# Mutating a minibinder against a bacterial four-helix bundle protein

The target is a bacterial four-helix bundle protein: MNLEELEVYQLSMEFGENIWNIVAKWNYFEKDTVGKQLVKSADSIAANLSEGFGRYFYKENRQFCYYSRGSLFEARTWITKAHNRKLINENDFNKFIESLDYIGKKLNNYIKSIGKNQ

The starting binder is: MDEIIKLFKEAVDELEEEGAPGYGYFKIVYNFYLEAKASGNIELLFEKIKEMFDDDDFSDDDVEELLDDMVEDAKKILEKKKKQ

Backbone model:
């Protein structure tokens, strides 16, 4: 199995693109503050998965999966802040939260699959 | 606890400066340490980490291993900086 076939990676890449498309519409102040943090954390979900996938040792892969989990948690925080600051509407907020929850479950399952016994 | 908080703060600052993997993860866990210290309750740290993973199977032993690994990673991050 290659990286592009990993479902959690595909979902994470799609999420990053959706976040980019929203933030791209924001004004300079919004982009330079909330936007930077949100895009960085959103893109890091997949980027950390990619970094771990190239590792021979499961413990190294797992560590980057933990980094990805942290990025997911951070993205959730910034999406919530963006929503509270009226930078994303209620419909988009709900969709993003649902996507992150789904990605989070897939990520947890992936981490279990690469544990010590693999 | 205060020694680990200092270590993680330094690692967070270095990771932010480099734009390196793990910045968000260390920052989140660092903040959990600050919350636990403020409350005087180490169990809060464990609860927050388990909440972050949202997984009923993530045990106290898993948290301890995770934190031990983070301490080692933080030391490696800072050792790299000294060699620059």
């Amino acid at each position: 199995m290659n990286l592009e076939e990993l479902e959690v990676y595909q979902l994470s890449m799609e999420f990053g693109e959706n976040i980019w498309n929203i933030v791209a519409k924001w004004n300079y102040f919004e982009k330079d503050t909330v936007g930077k943090q949100l895009v960085k954390s959103a893109d890091s979900i997949a980027a950390n998965l990619s970094e771990g996938f190239g590792r021979y040792f499961y413990k190294e892969n797992r560590q980057f999966c933990y980094y990805s989990r942290g990025s997911l948690f951070e993205a959730r925080t910034w999406i919530t802040k963006a929503h509270n600051r009226k930078l994303i509407n209620e419909n988009d907020f709900n969709k993003f939260i649902e996507s992150l929850d789904y990605i989070g479950k897939k990520l947890n399952n992936y981490i279990k699959s690469i544990g010590k016994n693999q | 606890m205060d020694e680990i908080i200092k270590l993680f703060k330094e690692a967070v600052d270095e990771l932010e400066e480099e734009g390196a993997p793990g910045y968000g993860y260390f920052k989140i866990v660092y903040n959990f340490y600050l919350e636990a210290k403020a409350s005087g309750n180490i169990e809060l740290l464990f609860e927050k980490i388990k909440e972050m993973f949202d997984d009923d199977d993530f045990s106290d032993d898993d948290v301890e291993e995770l934190l031990d690994d983070m301490v080692e990673d933080a030391k490696k991050i800072l050792e790299k900086k000294k060699k620059q």

All structures and binding outcomes here are computed predictions, not experimental measurements.

## The surface around target Tyr66 and Tyr67

The first candidate applies Tyr25Glu + Glu65Asp to the starting binder. Tyr25, on binder helix 2, rests against target Tyr66 and Tyr67, while Glu65, on helix 4, forms salt bridges with target Lys59 and Arg62. The pair is predicted to impair binding severely. No reliable pose emerges, plausibly because a charge suits this aromatic patch poorly, though shortening Glu65 may also matter. The template, meaning the best design so far, changes only when a candidate improves on it.

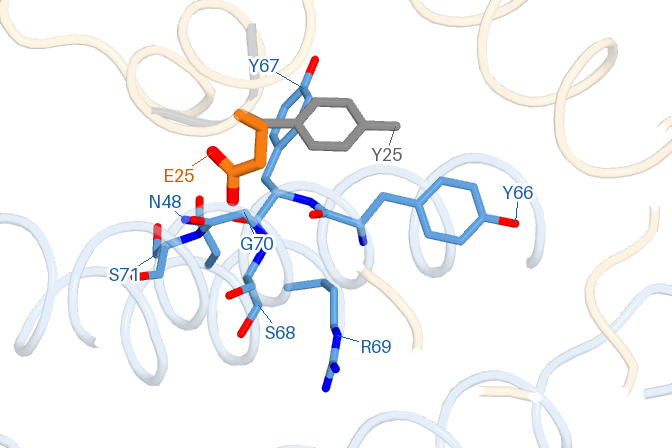
Tyr25Glu overlaid on the template's pose, with the old side chain gray, the new one orange, and target residues including Tyr66 and Tyr67 blue. In every panel, a dashed line is a polar contact in that particular model; the text goes by what most predictions agree on, which may be fewer bonds.

Tyr25Asn + Asp55Glu + Leu66Asn replaces two binder residues lying against target Tyr66, plus the loop residue Asp55, which meets target Asn108 and Lys112. The predicted effect is strongly negative. The binder cannot be placed with confidence, perhaps because two small polar amides cover the target's rings poorly.

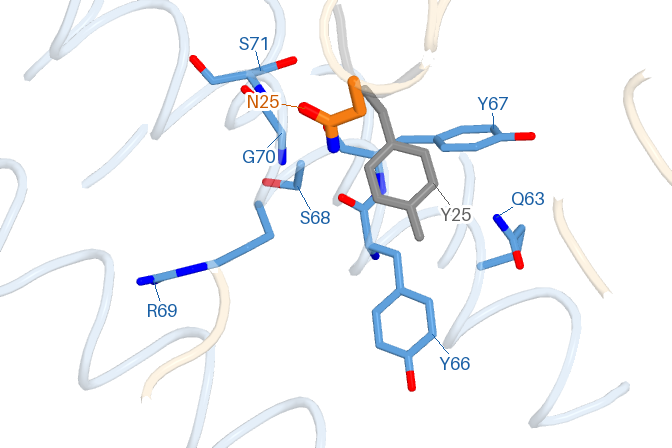
Tyr25Asn superimposed on the template's pose, near target Tyr66, Tyr67 and Gly70.

Next comes Phe53Val + Asp57Glu + Leu66Val. Phe53, on binder helix 3, contacts target Tyr66 and Arg69 and makes backbone hydrogen bonds with Arg69 and Asn108. Asp57 pairs with target Lys112, and Leu66 touches target Tyr66. Predicted binding falls sharply. With no dependable pose, one can only suspect that shrinking two hydrophobic residues together removes too much packing.

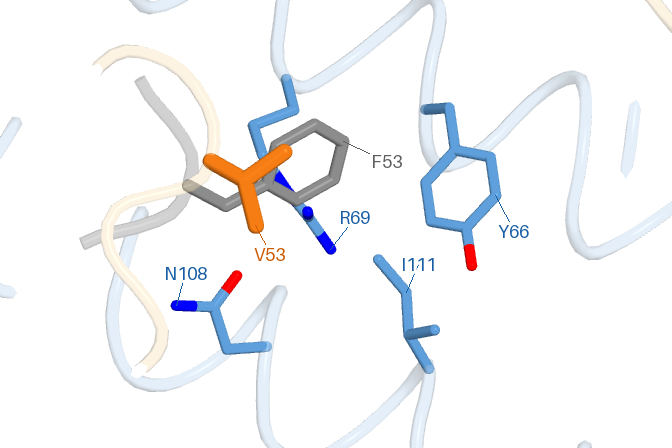
Phe53Val beside target Tyr66, Arg69, Asn108 and Ile111.

Pro21Ala + Glu65Gln + Asp73Tyr alters a loop proline resting on target Phe64, the partner of target Lys59 and Arg62, and a helix 4 residue grazing target Gln63 and Tyr67. These mutations are predicted to impair binding. The pose is uncertain, but a looser loop or lost charge pairing could be responsible.

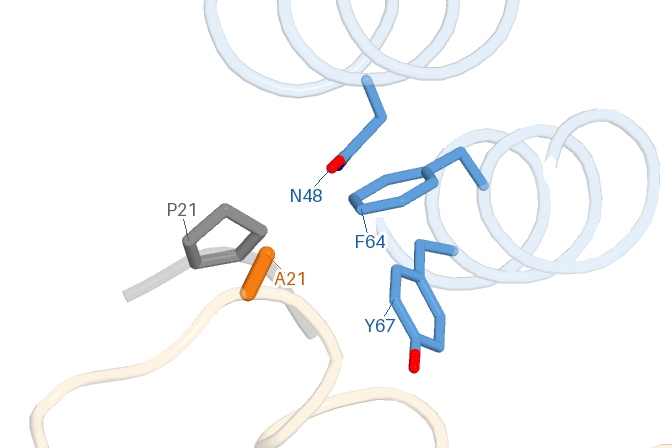
Pro21Ala with target Asn48, Phe64 and Tyr67.

Phe53Asn + Asp54Gln + Leu66Phe changes two residues bordering target Tyr66, along with the loop residue Asp54, which only brushes target Arg69 and Asn108. A large negative effect is predicted, again without a trustworthy pose. Polarity at binder position 53 or crowding at 66 might explain it.

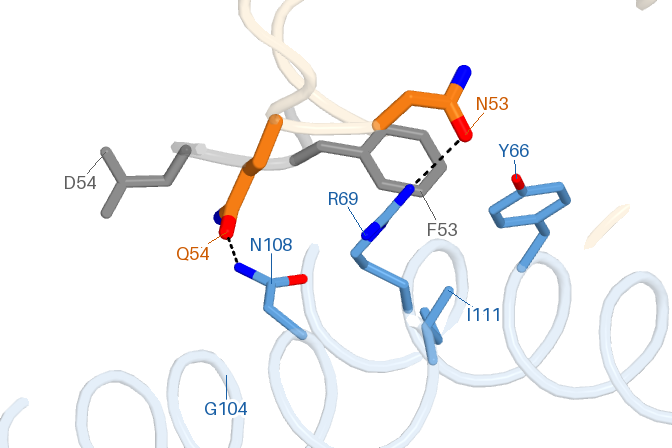
Phe53Asn and Asp54Gln near target Tyr66, Arg69 and Asn108.

In Gly22Gln + Tyr25Phe + Leu66Ile, the outgoing helix 2 glycine scarcely reaches target Asn48 and Tyr67, while Tyr25 covers both target tyrosines and Leu66 meets target Tyr66. The combination is predicted to improve binding and becomes the template. Gln22 lies against target Tyr67 and makes a backbone hydrogen bond with Asn48. Phe25 adds target Gly70 to its contacts, and Ile66 adds a backbone hydrogen bond with target Gln63. Binder Pro21 shifts from target Phe64 to Ser44, Ala47 and Asn48, while binder Ile28 loosens from target Gly70 and Phe73. Removing the hydroxyl may let the ring settle more snugly, although no single mutation can be credited.

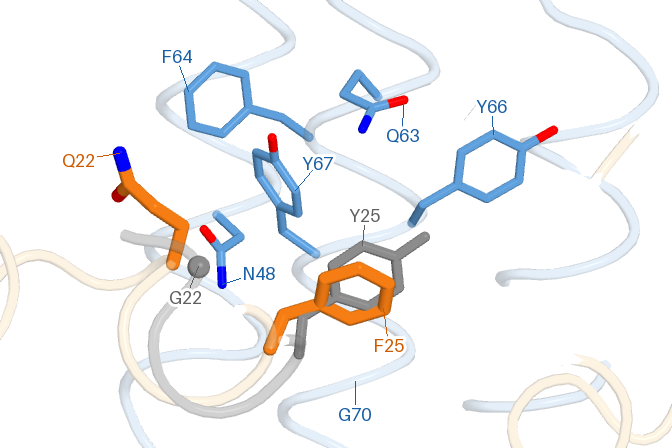
Tyr25Phe and Gly22Gln among target Asn48, Tyr66, Tyr67 and Gly70.

## Target Arg69 and its neighbors

Phe25Trp + Asp54Gln + Asp55Lys enlarges the ring on target Tyr66, Tyr67 and Gly70, changes a marginal neighbor of target Arg69 and Asn108, and reverses the charge paired with target Lys112. This is predicted to impair binding greatly. Trp25 keeps the same partners and Gln54 reaches target Arg69, but Lys55 has no stable contact and binder Phe53 loses its backbone hydrogen bond with Arg69. Repulsion between the lysines may disturb the loop.

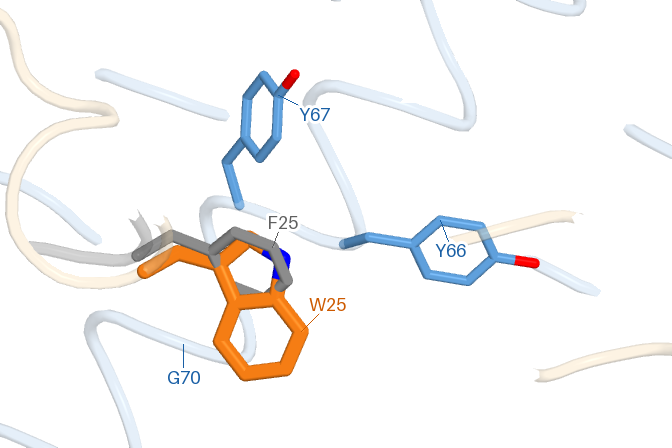
Phe25Trp against target Tyr66, Tyr67 and Gly70.

Asp54Thr + Phe58Tyr + Asp73Trp follows. In the template, Asp54 skims target Arg69 and Asn108, the loop residue Phe58 leans on target Tyr66, and Asp73 hydrogen-bonds to target Tyr67. The predicted effect is large and negative. Thr54 stays peripheral, Tyr58 holds its contact, and Trp73 trades the hydrogen bond for packing against target Phe64 and Tyr67. Binder Phe53 again loses its backbone bond with target Arg69, which may outweigh the added contacts.

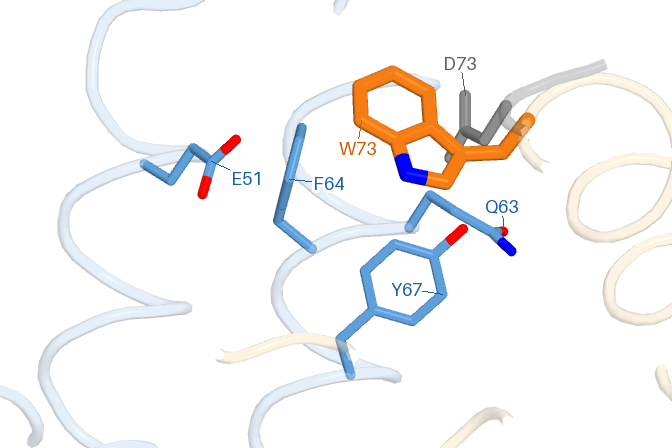
Asp73Trp near target Gln63, Phe64 and Tyr67.

Phe26Trp + Met52Ser changes a helix 2 ring touching target Tyr67 and a helix 3 side chain touching target Phe73. Binding is predicted to suffer badly, and no reliable pose results. Serine probably cannot replace methionine's long nonpolar reach, and tryptophan may be too bulky.

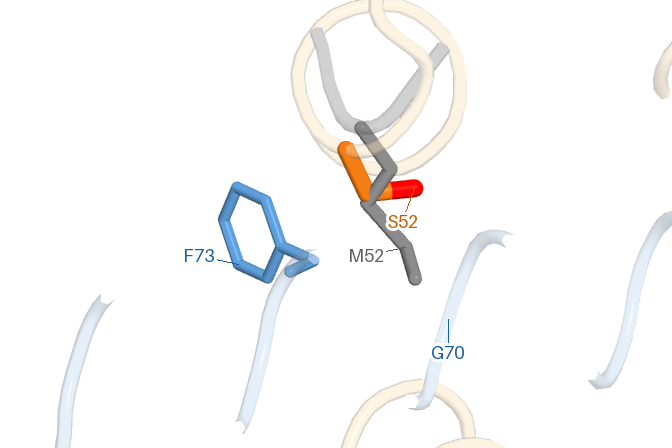
Met52Ser overlaid on the template's pose, beside target Gly70 and Phe73.

Ala20Val + Phe25Pro + Ile28Val replaces the ring on target Tyr66, Tyr67 and Gly70, plus two lightly engaged residues: Ala20 near target Lys40, and Ile28 near target Gly70, Phe73 and Glu74. The prediction is a severe impairment, with the binder's placement unresolved. Proline is a likely contributor, since it removes the aromatic ring and lacks the backbone NH used in helical hydrogen bonding.

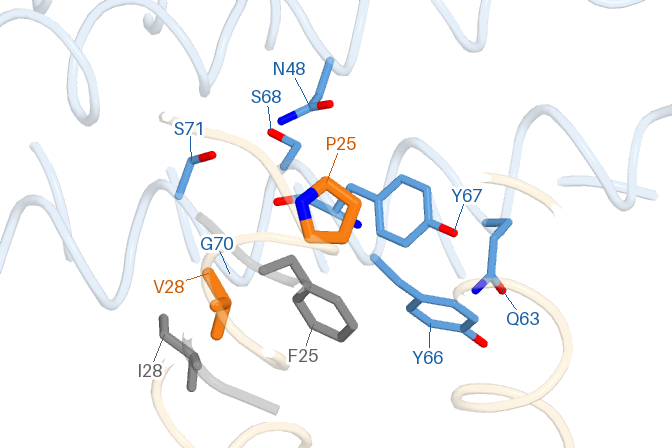
Phe25Pro and Ile28Val laid over the template's pose, near target Tyr66, Tyr67 and Gly70.

Phe53Val + Asp69Val shrinks the ring contacting target Tyr66 and Arg69 and removes a helix 4 charge lying against target Gln63. The predicted effect is strongly positive, and both mutations enter the template. Val53 retains target Tyr66 and the backbone bonds with Arg69 and Asn108, while binder Asp54 gains its own backbone bond with Asn108. Val69 contacts target Lys59 and Gln63, whose nonpolar stems may suit valine better than aspartate. Phe53Val earlier appeared in a failing candidate, so a combination's result is not a verdict on each member.

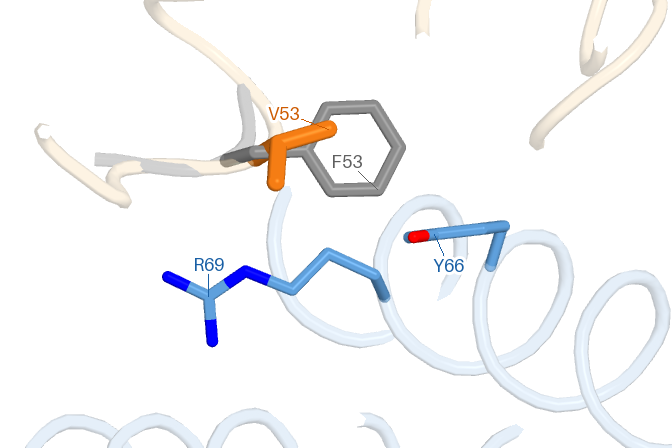
Phe53Val next to target Tyr66 and Arg69.

## Helix 2 and target Glu74

Gly24Phe changes one helix 2 residue that hardly reaches target Glu74. It is predicted to improve binding and is carried forward. The new ring spreads over target Lys40, Ser41, Ser44 and Glu74. Here the credit belongs to one mutation, which probably works by covering surface that glycine leaves open.

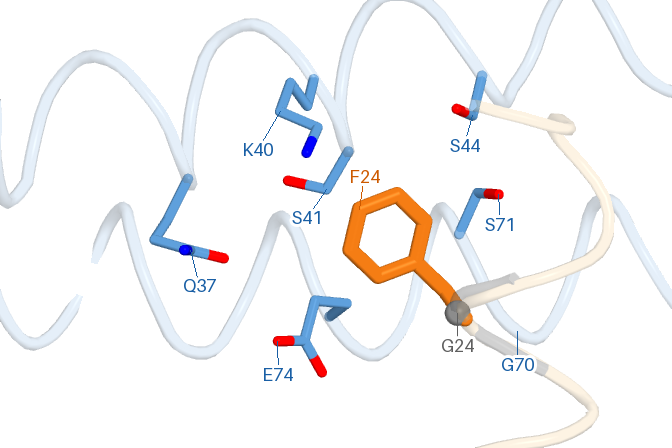
Gly24Phe among target Lys40, Ser41, Ser44 and Glu74.

Phe26Trp + Ile28Arg + Phe58Tyr alters three nonpolar contacts: Phe26 with target Tyr67, Ile28 with target Gly70 and Phe73, and Phe58 with target Tyr66. Predicted binding is heavily impaired. Yet both new rings hydrogen-bond to their target tyrosines, and Arg28 forms a salt bridge with target Glu74. The cost may lie elsewhere, as binder Met52, Val53 and Asp55 lose their links to target Phe73, Asn108 and Lys112, respectively.

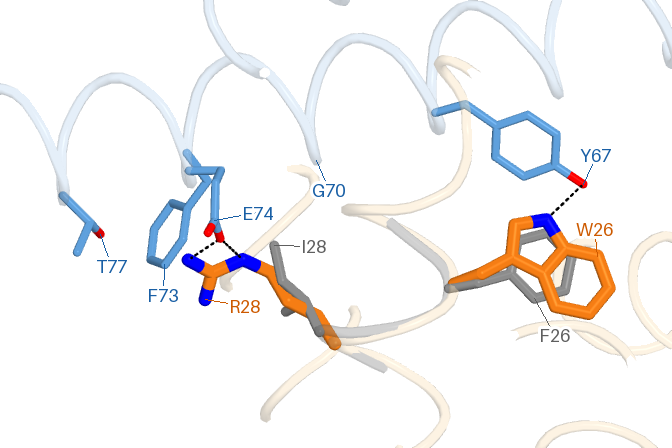
Ile28Arg and Phe26Trp with target Tyr67, Phe73 and Glu74.

Lys27Arg + Val69Glu swaps the helix 2 salt-bridge partner of target Glu74 and the valine on target Lys59 and Gln63. The predicted effect is neutral, so the template stays. Arg27 preserves the bridge, while Glu69 keeps only target Gln63. A new salt bridge from binder Lys76 to target Glu60 may compensate, and negative charge at binder position 69 appears tolerable.

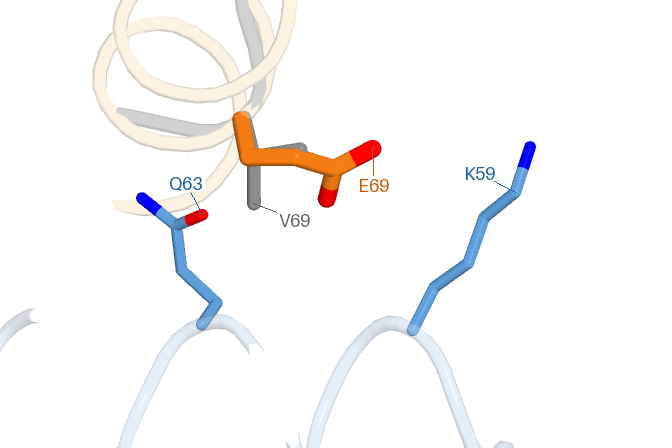
Val69Glu beside target Lys59 and Gln63.

## The aromatic patch and the binder's loops

Phe25Tyr + Asp54Leu restores the hydroxyl on the ring facing target Tyr66, Tyr67 and Gly70, and replaces a residue with a backbone bond to target Asn108. The pair is predicted to impair binding sharply. Both positions keep their contacts, but binder Met52 loses a backbone bond with target Arg69, and binder Asp57 its bridge to target Lys112. Accommodating the hydroxyl or the leucine may shift this region.

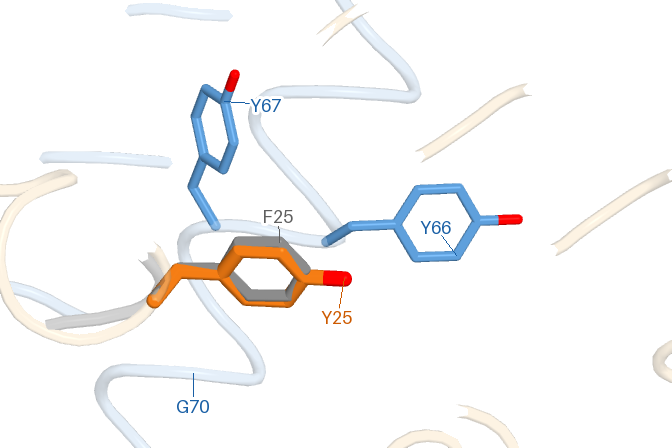
Phe25Tyr facing target Tyr66, Tyr67 and Gly70.

Lys27Arg + Asp55Glu conserves the charges paired with target Glu74 and Lys112, respectively. Predicted binding is essentially unchanged, and neither mutation is kept. Arg27 holds its bridge, whereas Glu55 instead hydrogen-bonds to target Tyr66. Binder Asp57 also releases target Lys112, and binder Val53 loses its bond with target Asn108, suggesting that these links are replaceable.

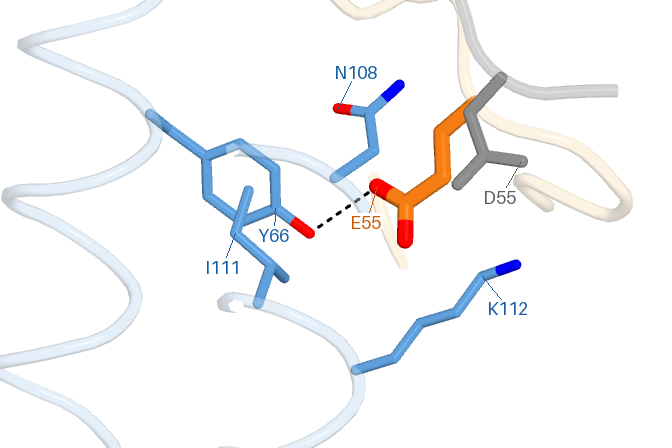
Asp55Glu near target Tyr66, Asn108 and Lys112.

Gln22Glu + Phe25Tyr puts a charge on the residue meeting target Asn48 and Tyr67, and a hydroxyl on the ring over target Tyr66, Tyr67 and Gly70. A strongly negative effect is predicted. Glu22 has no persistent contact, and Tyr25 lands on a different patch, target Arg55, Tyr56, Phe57 and Glu60. The added polarity may make the original site costly to occupy.

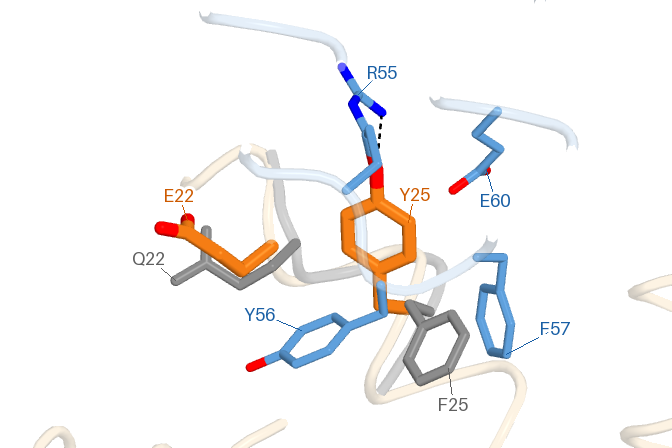
Phe25Tyr and Gln22Glu, with the template laid onto the new pose, near target Arg55, Tyr56, Phe57 and Glu60.

Phe25Leu + Phe58Leu replaces two rings bordering target Tyr66, the first also touching Tyr67 and Gly70. Little change in binding is predicted, and the template stands. Leu25 keeps the same partners, while Leu58 nearly loses target Tyr66. Binder Met70 gains target Tyr67, but binder Pro21 and Gln22 lose backbone bonds with target Ser71 and Asn48, respectively. Position 25 seems to need nonpolar bulk more than aromaticity.

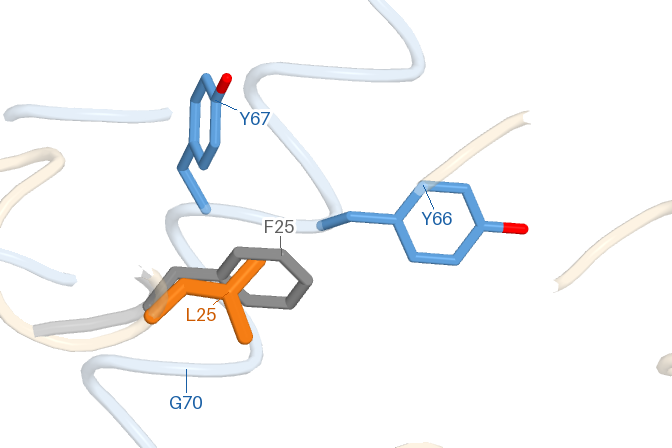
Phe25Leu against target Tyr66, Tyr67 and Gly70.

In Pro21Ser + Met52Ala + Asp55His, the outgoing proline nestles against target Ser44, Ala47 and Asn48, with backbone bonds to Asn48 and Ser71. Met52 engages target Arg69 and Phe73, and Asp55 pairs with target Lys112. The mutations are predicted to impair binding greatly. Ser21 retains only target Ser44 and Asn48, Ala52 merely grazes target Arg69, and His55 rests on target Ile111 and Lys112 without a salt bridge. Lost packing at binder positions 21 and 52 is a plausible cause.

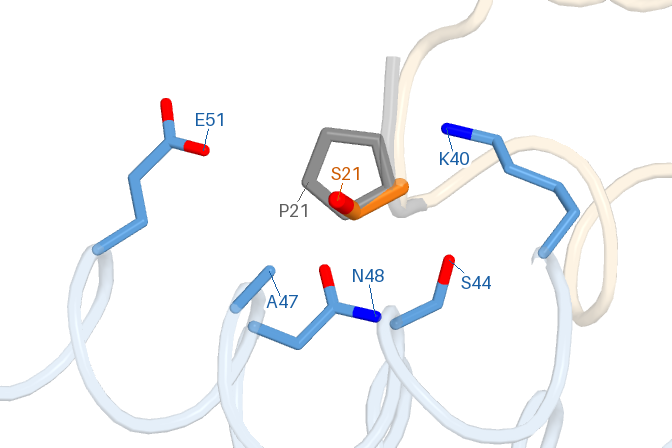
Pro21Ser beside target Ser44, Ala47 and Asn48.

## The whole interface

The best design carries Gly22Gln + Gly24Phe + Tyr25Phe + Phe53Val + Leu66Ile + Asp69Val and is predicted to bind far better than the starting binder.

Its sequence is: MDEIIKLFKEAVDELEEEGAPQYFFFKIVYNFYLEAKASGNIELLFEKIKEMVDDDDFSDDDVEEILDVMVEDAKKILEKKKKQ

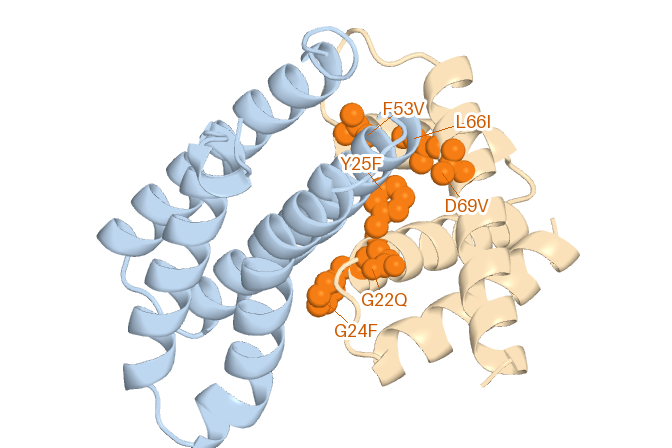
The final complex, with the target pale blue, the binder pale orange, and side chains that differ from the start as orange spheres.

The predictions favor a nonpolar binder surface around target Tyr66, Tyr67, Gly70 and Phe73. At its center is phenylalanine or leucine at binder position 25, supported by binder Phe26, Ile28, Met52, Val53, Phe58 and Ile66. Binder Phe24, the only gain isolated by a single mutation, extends that surface toward target Lys40 and Ser44, while binder Val69 covers target Lys59 and Gln63.

Around this core, the predictions favor keeping binder Pro21 and Gln22 against target Asn48, and preserving the backbone bonds of binder positions 52 and 53 with target Arg69. The charged rim looks more forgiving, accepting lysine or arginine at binder position 27 and aspartate or glutamate at 55.

The predictions disfavor polar residues, tyrosine, tryptophan or proline at binder position 25, small residues at 52, tryptophan at 26, tyrosine at 58, and lysine or histidine at 55, although each warning comes from combined mutations. Extra hydrogen bonds and salt bridges are not expected to help if they come at the expense of the core's fit.